# A helical minibinder against heat shock cognate 70

A tyrosine near the end of a helix is the landmark of this site, an aromatic ring among aliphatic and small polar side chains, with charged residues around the rim. It belongs to heat shock cognate 70, a molecular chaperone, here from Sinocyclocheilus grahami.

The target sequence, which may be a single domain of the protein: MVQEADQYRAEDEVQKEKITARNTLESLAFNMTSTVEDDKLKDKISAEDKKTIDKCIEVIAWLDRNQTAEKDEYEHQQKELEKVCNPIITKLYQGAGGMPGGMPGGFPGGAGSSPSSGPTIEEVD

The starting design, an 80-residue minibinder: LHRYRRILRRFRRKARRGEVSARSVRFIRRNIRSMKRRKKRAIRNIDDPRHAWSALALFQLINAYNALLAEMEAELAAPN

This is the structural model for those sequences.
Amino acid sequence: MVQEADQYRAEDEVQKEKITARNTLESLAFNMTSTVEDDKLKDKISAEDKKTIDKCIEVIAWLDRNQTAEKDEYEHQQKELEKVCNPIITKLYQGAGGMPGGMPGGFPGGAGSSPSSGPTIEEVD
Amino acid sequence: LHRYRRILRRFRRKARRGEVSARSVRFIRRNIRSMKRRKKRAIRNIDDPRHAWSALALFQLINAYNALLAEMEAELAAPN
């Protein structure tokens, strides 16, 4: 009785970790895909970076084919996707701004947006 | 953006303590939807550096919230 319950608990933990890893990977792939397919951003993405977007699509297809993969496999895919996608996203947003924050302070007109007076939009939601 | 980071810290702590409920999941989901809308709006004005910075921060927060949500949903679905 107690030993059987411990076995079920151990199996539940393995399943929980696997499901968590799978859903985290899926959400990351969708977040990246939806971002890079935005009409305002599509023309800002280099040809090389578009090949990387194709890898994001492949990850989603892989998830559909591999619903019984282990936690380590999902986490490996997540690390590879983050390694490839995060620099693209950072470059895309920082480059798209047109004025890099290379100066001290980083933002020419940003003094008013730094105060902790409470960003109104953030508080409403 | 500070409010989203505060919520993230609070609910990570609650999840570590096992304090996960359907209401908590719905609350986190609502915040994810809010951030997605704000990110979309910021992207429409992506040529403005303030909006580009906001869009990047929101992208990163959405990833963090999605990871938290995955943990919460797995915990809520598990027996015991």

All the structures and binding outcomes here are computed, and none is measured.

The tyrosine is target Tyr93, and in the starting complex binder Ile46, Ala55, Leu56 and Phe59 gather around it. The binder's third helix continues along the target past Asn31, Ser27 and Thr20 as far as Lys16. Its second helix and the following loop meet the target between Thr35 and Lys44.

## The flanks of the interface and the first helix

The first mutant is K39D/A64K. Binder Lys39, on the second helix, hydrogen bonds to target Thr35, while Ala64, on the third, has no stable contact. The pair scores above the starting design and is carried forward. The binder shifts, leaving Asp39 grazing target Tyr93 and Lys64 without a partner. Binder Asn63 now rests against target Leu28, and Phe59 loses a backbone hydrogen bond to target Asn31. The new seating may be the benefit, but neither substitution can be credited alone.

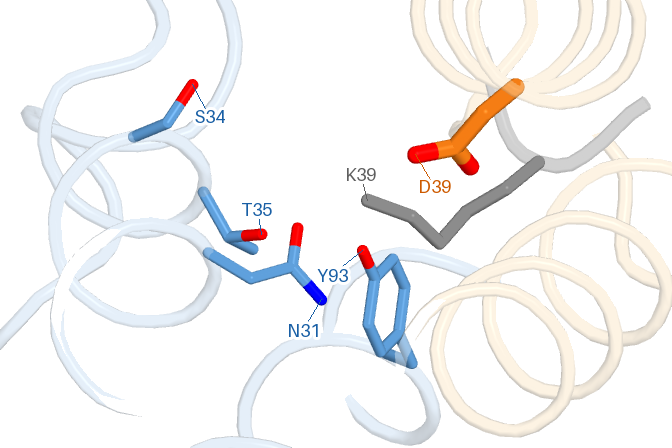
K39D is shown with target Asn31, Ser34, Thr35 and Tyr93, the old side chain in gray, the new one in orange and the target residues in blue. The close-ups each come from a single predicted structure, whose polar contacts are dashed; a bond that most other predictions lack is treated as absent in the text.

E71K reverses a charge farther along the third helix, where Glu71 just brushes target Thr20. This mutant is superior by the score and becomes the best design so far. Lys71 meets Thr20 just as lightly, so the contacts do not explain the gain. A longer-range attraction to the target's many acidic residues is one possibility.

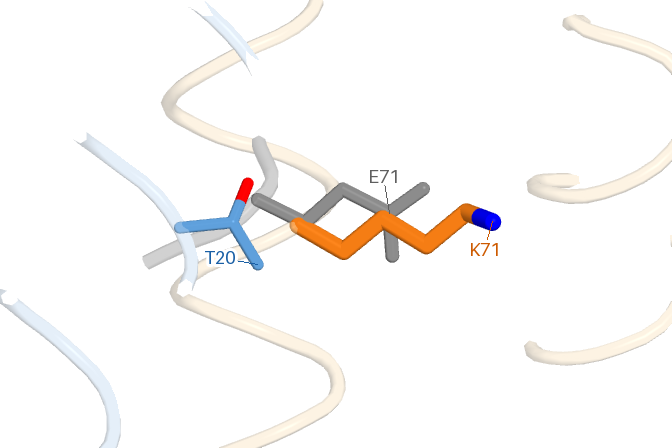
E71K is shown beside target Thr20.

In the binder's first helix, Y4P replaces a tyrosine that makes no lasting contact with the target. The score is essentially unchanged, and Tyr4 stays. Pro4 finds no partner either. Proline usually disrupts a helix, but probably costs little this near the start of one and away from the interface.

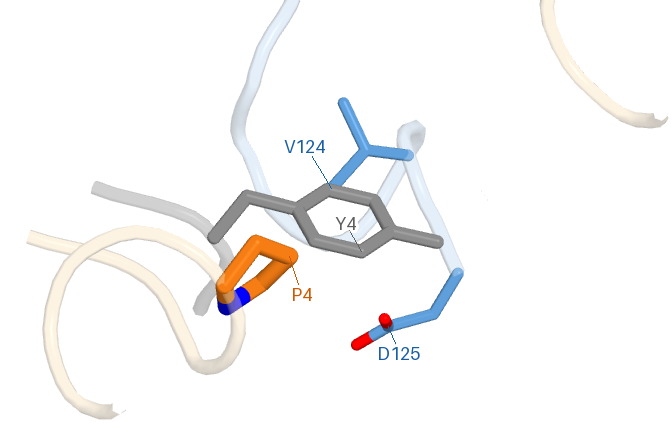
Y4P is shown with target Val124 and Asp125.

## Around target Tyr93

L56S/F59W alters two central residues of the third helix. Leu56 lies against target Thr90 and Tyr93, and Phe59 sits among target Asn31, Met32, Thr35 and Ile89. The mutant scores below the best design so far and is dropped. Ser56 keeps Tyr93 but loses Thr90. Trp59 retains the phenylalanine's neighbours, reaches Tyr93 and adds a hydrogen bond to Thr35. The loss of leucine's nonpolar surface may outweigh these additions, or the larger ring may fit less comfortably, and the pair cannot tell us which.

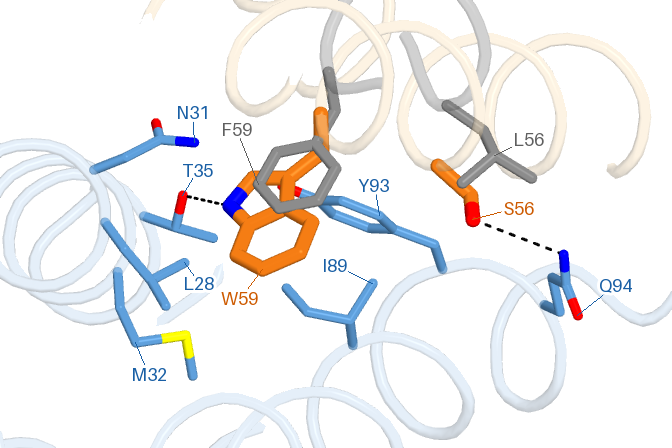
L56S/F59W is shown among target residues including Asn31, Met32, Thr35, Ile89 and Tyr93.

A turn earlier on that helix, A52E replaces an alanine in glancing contact with target Tyr93 and Gly97. By the score the result is far inferior, so Ala52 remains. Glu52 only skims Tyr93, and the binder moves. Its Leu56 leaves target Tyr93 and picks up Ile89, and its Ala70 comes off target Asn23, while Ile43 and Phe59 gain target Asp38 and Leu28, respectively. There is probably too little room or water here for a carboxylate, forcing a poorer arrangement.

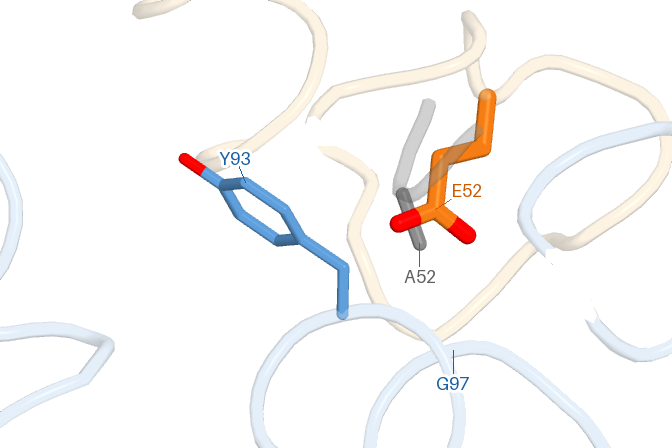
A52E is shown next to target Tyr93 and Gly97.

On the second helix, I43F puts a ring in place of an isoleucine that leans on target Lys40 and Leu41. It scores far below the best design so far and is set aside. Phe43 keeps Leu41 but exchanges Lys40 for target Asp38 and Tyr93, and binder Ile46 loses target Ala96. The likely trouble is shape, with the broad ring disturbing neighbours that a compact, branched side chain leaves in place.

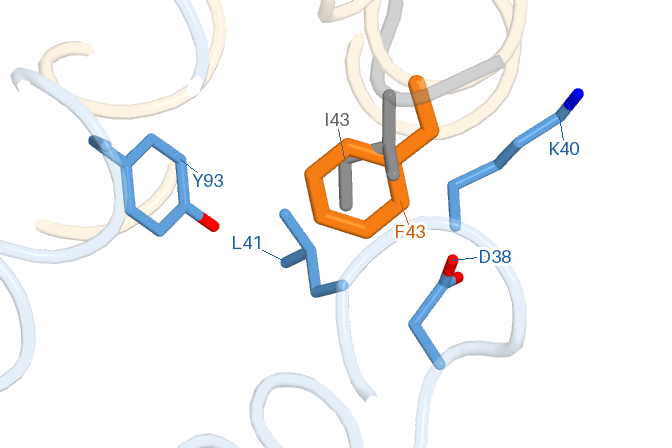
I43F is shown with target Asp38, Lys40, Leu41 and Tyr93.

## Along the third helix and its tail

W53A removes a large ring from early in the third helix, where Trp53 has no consistent contact with the target. The two designs score about level, and the tryptophan is retained. Ala53 has no partner either, which suggests that the ring contributes little in this design.

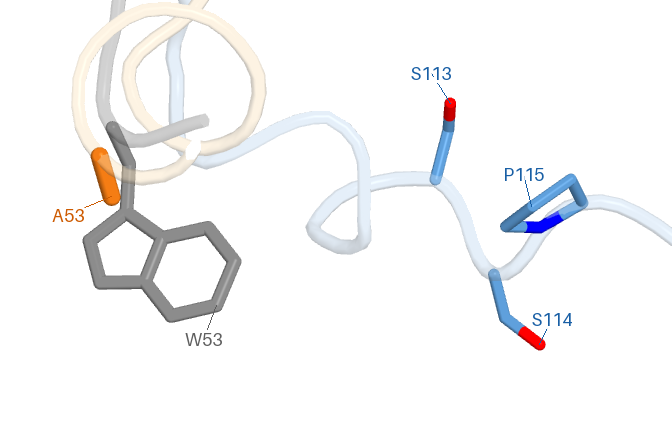
W53A is shown with target Ser113, Ser114 and Pro115.

P79R lies in the binder's tail, where the proline makes only faint contact with target Asp12. The score hardly moves, and Pro79 stays. An arginine could in principle pair with that aspartate, but Arg79 settles on nothing, perhaps because the chain end is too mobile.

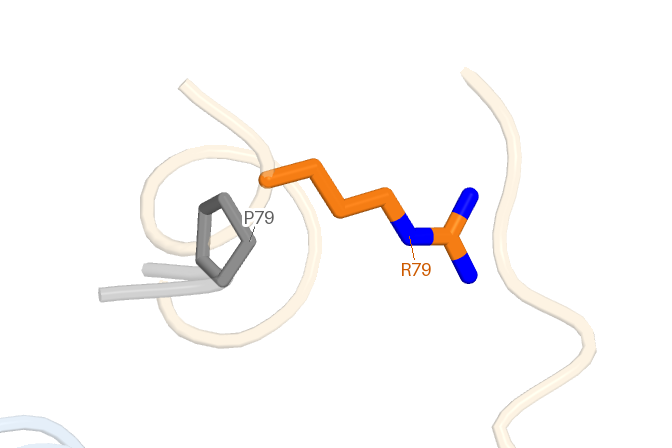
P79R is shown with no target residue near enough to draw.

K71P returns to the lysine that brushes target Thr20. This mutant is inferior by the score, so Lys71 is kept. Pro71 actually sits more firmly against Thr20. However, proline lacks the amide hydrogen that a helix needs beyond its first turn, and strain in this contact-bearing helix plausibly costs more than the closer fit returns.

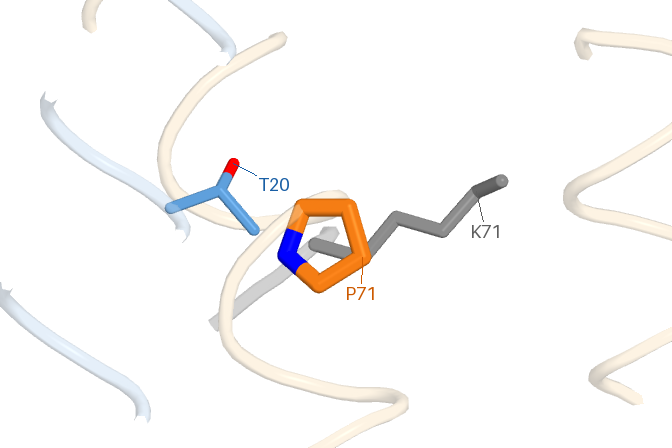
K71P is shown beside target Thr20.

K64Y changes another lysine of the third helix, one with no regular target partner. It scores on a par with the best design so far and is not adopted. The binder shifts, but Tyr64 gains no stable contact. A positive charge thus seems unnecessary here, although this does not settle which half of K39D/A64K mattered.

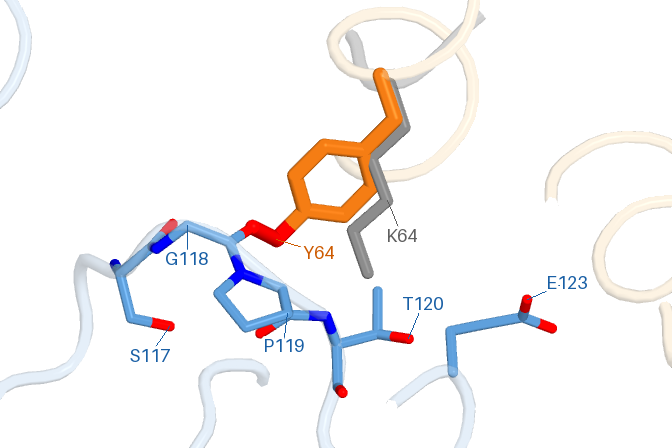
K64Y is shown with target Ser117, Gly118, Pro119, Thr120 and Glu123.

## The second helix and the connecting loop

D39E adds a methylene to the binder aspartate that grazes target Tyr93. There is no appreciable difference in score, and Asp39 remains. Glu39 hydrogen bonds to Tyr93 as the binder moves on the target. Such a bond competes with water and restrains a flexible side chain, which may be why it brings no net gain.

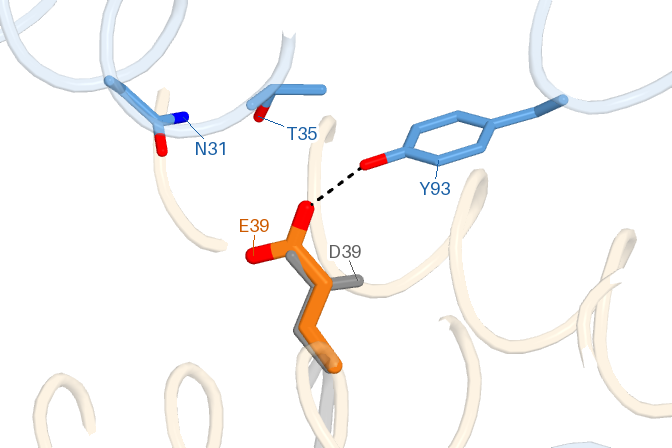
D39E is shown with target Asn31, Thr35 and Tyr93, the old binder laid onto the new pose.

In the loop between the second and third helices, D47L replaces the aspartate that forms a salt bridge with target Lys44. The mutant scores far below the best design so far and is discarded. The binder can no longer be placed reliably, so there are no new contacts to interpret. Leucine cannot pair with the lysine's charge, and that pairing may help locate the loop.

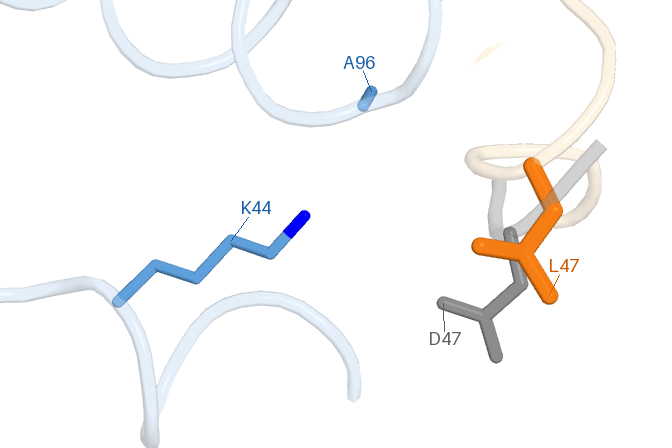
D47L is shown with target Lys44 and Ala96.

## Between the target helices

F59Y adds a hydroxyl to the binder ring lodged among target Asn31, Met32, Thr35 and Ile89. It is far inferior by the score, and Phe59 stays. The predicted placement is too uncertain to read contacts from. A reasonable guess is that the hydroxyl would be buried in tight, largely nonpolar surroundings without a suitable hydrogen-bonding partner.

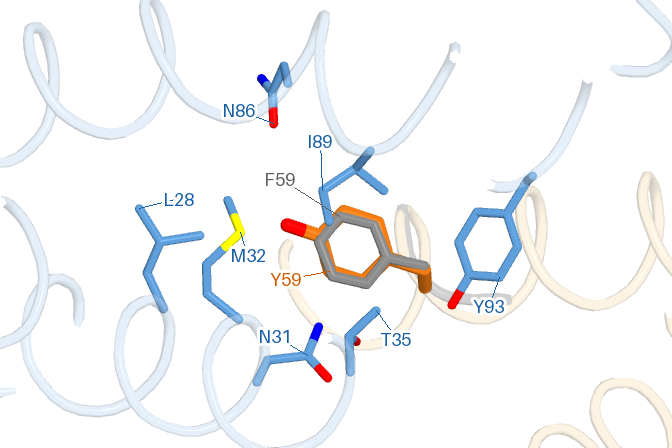
F59Y, laid onto the earlier design's pose, is shown with target Leu28, Asn31, Met32, Thr35, Asn86, Ile89 and Tyr93.

Next door, Q60F replaces a binder glutamine that has no persistent contact with the target. This mutant scores above the best design so far and takes its place. Phe60 lies against target Asn86, and binder Trp53 now meets target Met99. The ring probably helps by extending the covered surface along the target helix that carries Ile89 and Tyr93, while leaving the existing contacts intact.

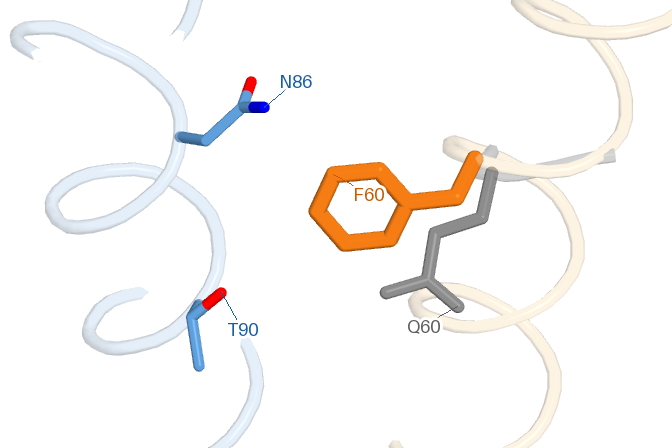
Q60F is shown with target Asn86 and Thr90.

## The rim at target Lys44 and the binder's outer surface

D47M/R50K changes both the loop aspartate paired with target Lys44 and a third-helix arginine with no steady partner. Together they score below the best design so far, and neither is kept. The salt bridge is gone, Met47 only skims target Ala96 and Gly97, and Lys50 remains unengaged. The binder shifts, and its Ile46 loses target Leu41. Given D47L, the missing aspartate is the likelier cause, though the drop is smaller here and R50K is not tested alone.

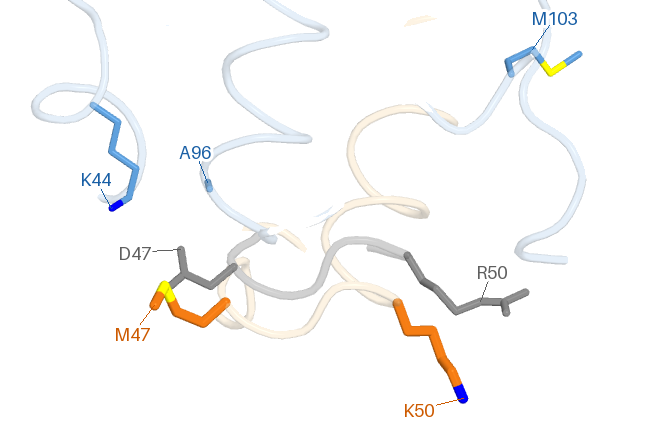
D47M/R50K is shown with target Lys44, Ala96 and Met103.

N31Q lengthens the binder's own Asn31, a second-helix residue with no stable hold on the target. The score is much the same, and the asparagine stays. Gln31 also lacks a partner, as expected for a conservative change outside the interface. Binder Trp53 loses target Met99, suggesting that this contact is worth little.

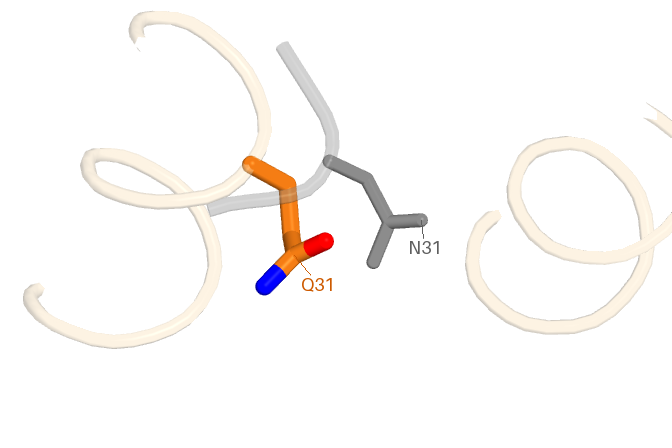
Binder N31Q is shown with no target residue close enough to draw.

## The interface as a whole

The best design overall is K39D/Q60F/A64K/E71K: LHRYRRILRRFRRKARRGEVSARSVRFIRRNIRSMKRRDKRAIRNIDDPRHAWSALALFFLINKYNALLAKMEAELAAPN

It scores far above the starting design, and its interface is predicted with confidence.

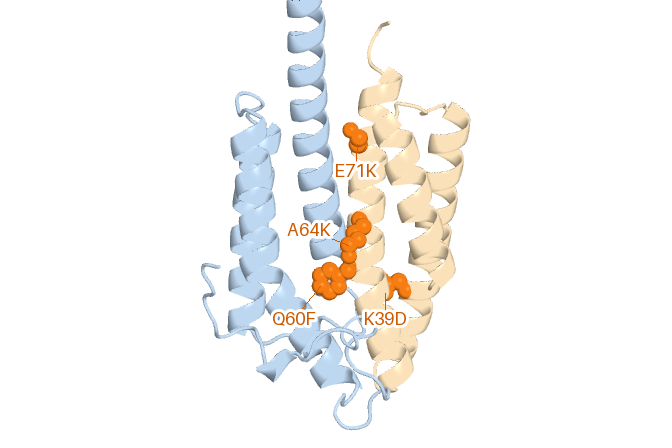
The whole final complex is shown with the target in pale blue, the binder in pale orange and the side chains that differ from the start as orange spheres.

The predictions favor a closely fitted nonpolar centre. Binder Ile46, Ala55 and Leu56 surround target Tyr93, Ile43 offers a compact branched side chain to target Lys40 and Leu41, and Phe59 sits among target Asn31, Met32, Thr35 and Ile89. Another phenylalanine at binder position 60 extends this patch to target Asn86.

Around that centre they favor complementary polar groups, especially binder Asp47 opposite target Lys44. Binder Lys40 and Glu75 also form salt bridges, with target Asp38 and Lys16, and binder Asn63 hydrogen bonds to target Asn31. Binder Asn66 and Ala70 follow the target helix from Ser27 to Thr20. Of these, only Asp47 is tested by substitution. Lysine is preferred to glutamate at binder position 71, and either acidic residue serves at 39.

The predictions argue against glutamate in place of the small Ala52, phenylalanine at 43, tyrosine at 59, the L56S/F59W pair, a nonpolar residue at 47 and proline at 71. On this target they reward keeping the central side chains as they are and adding to the interface at its edge.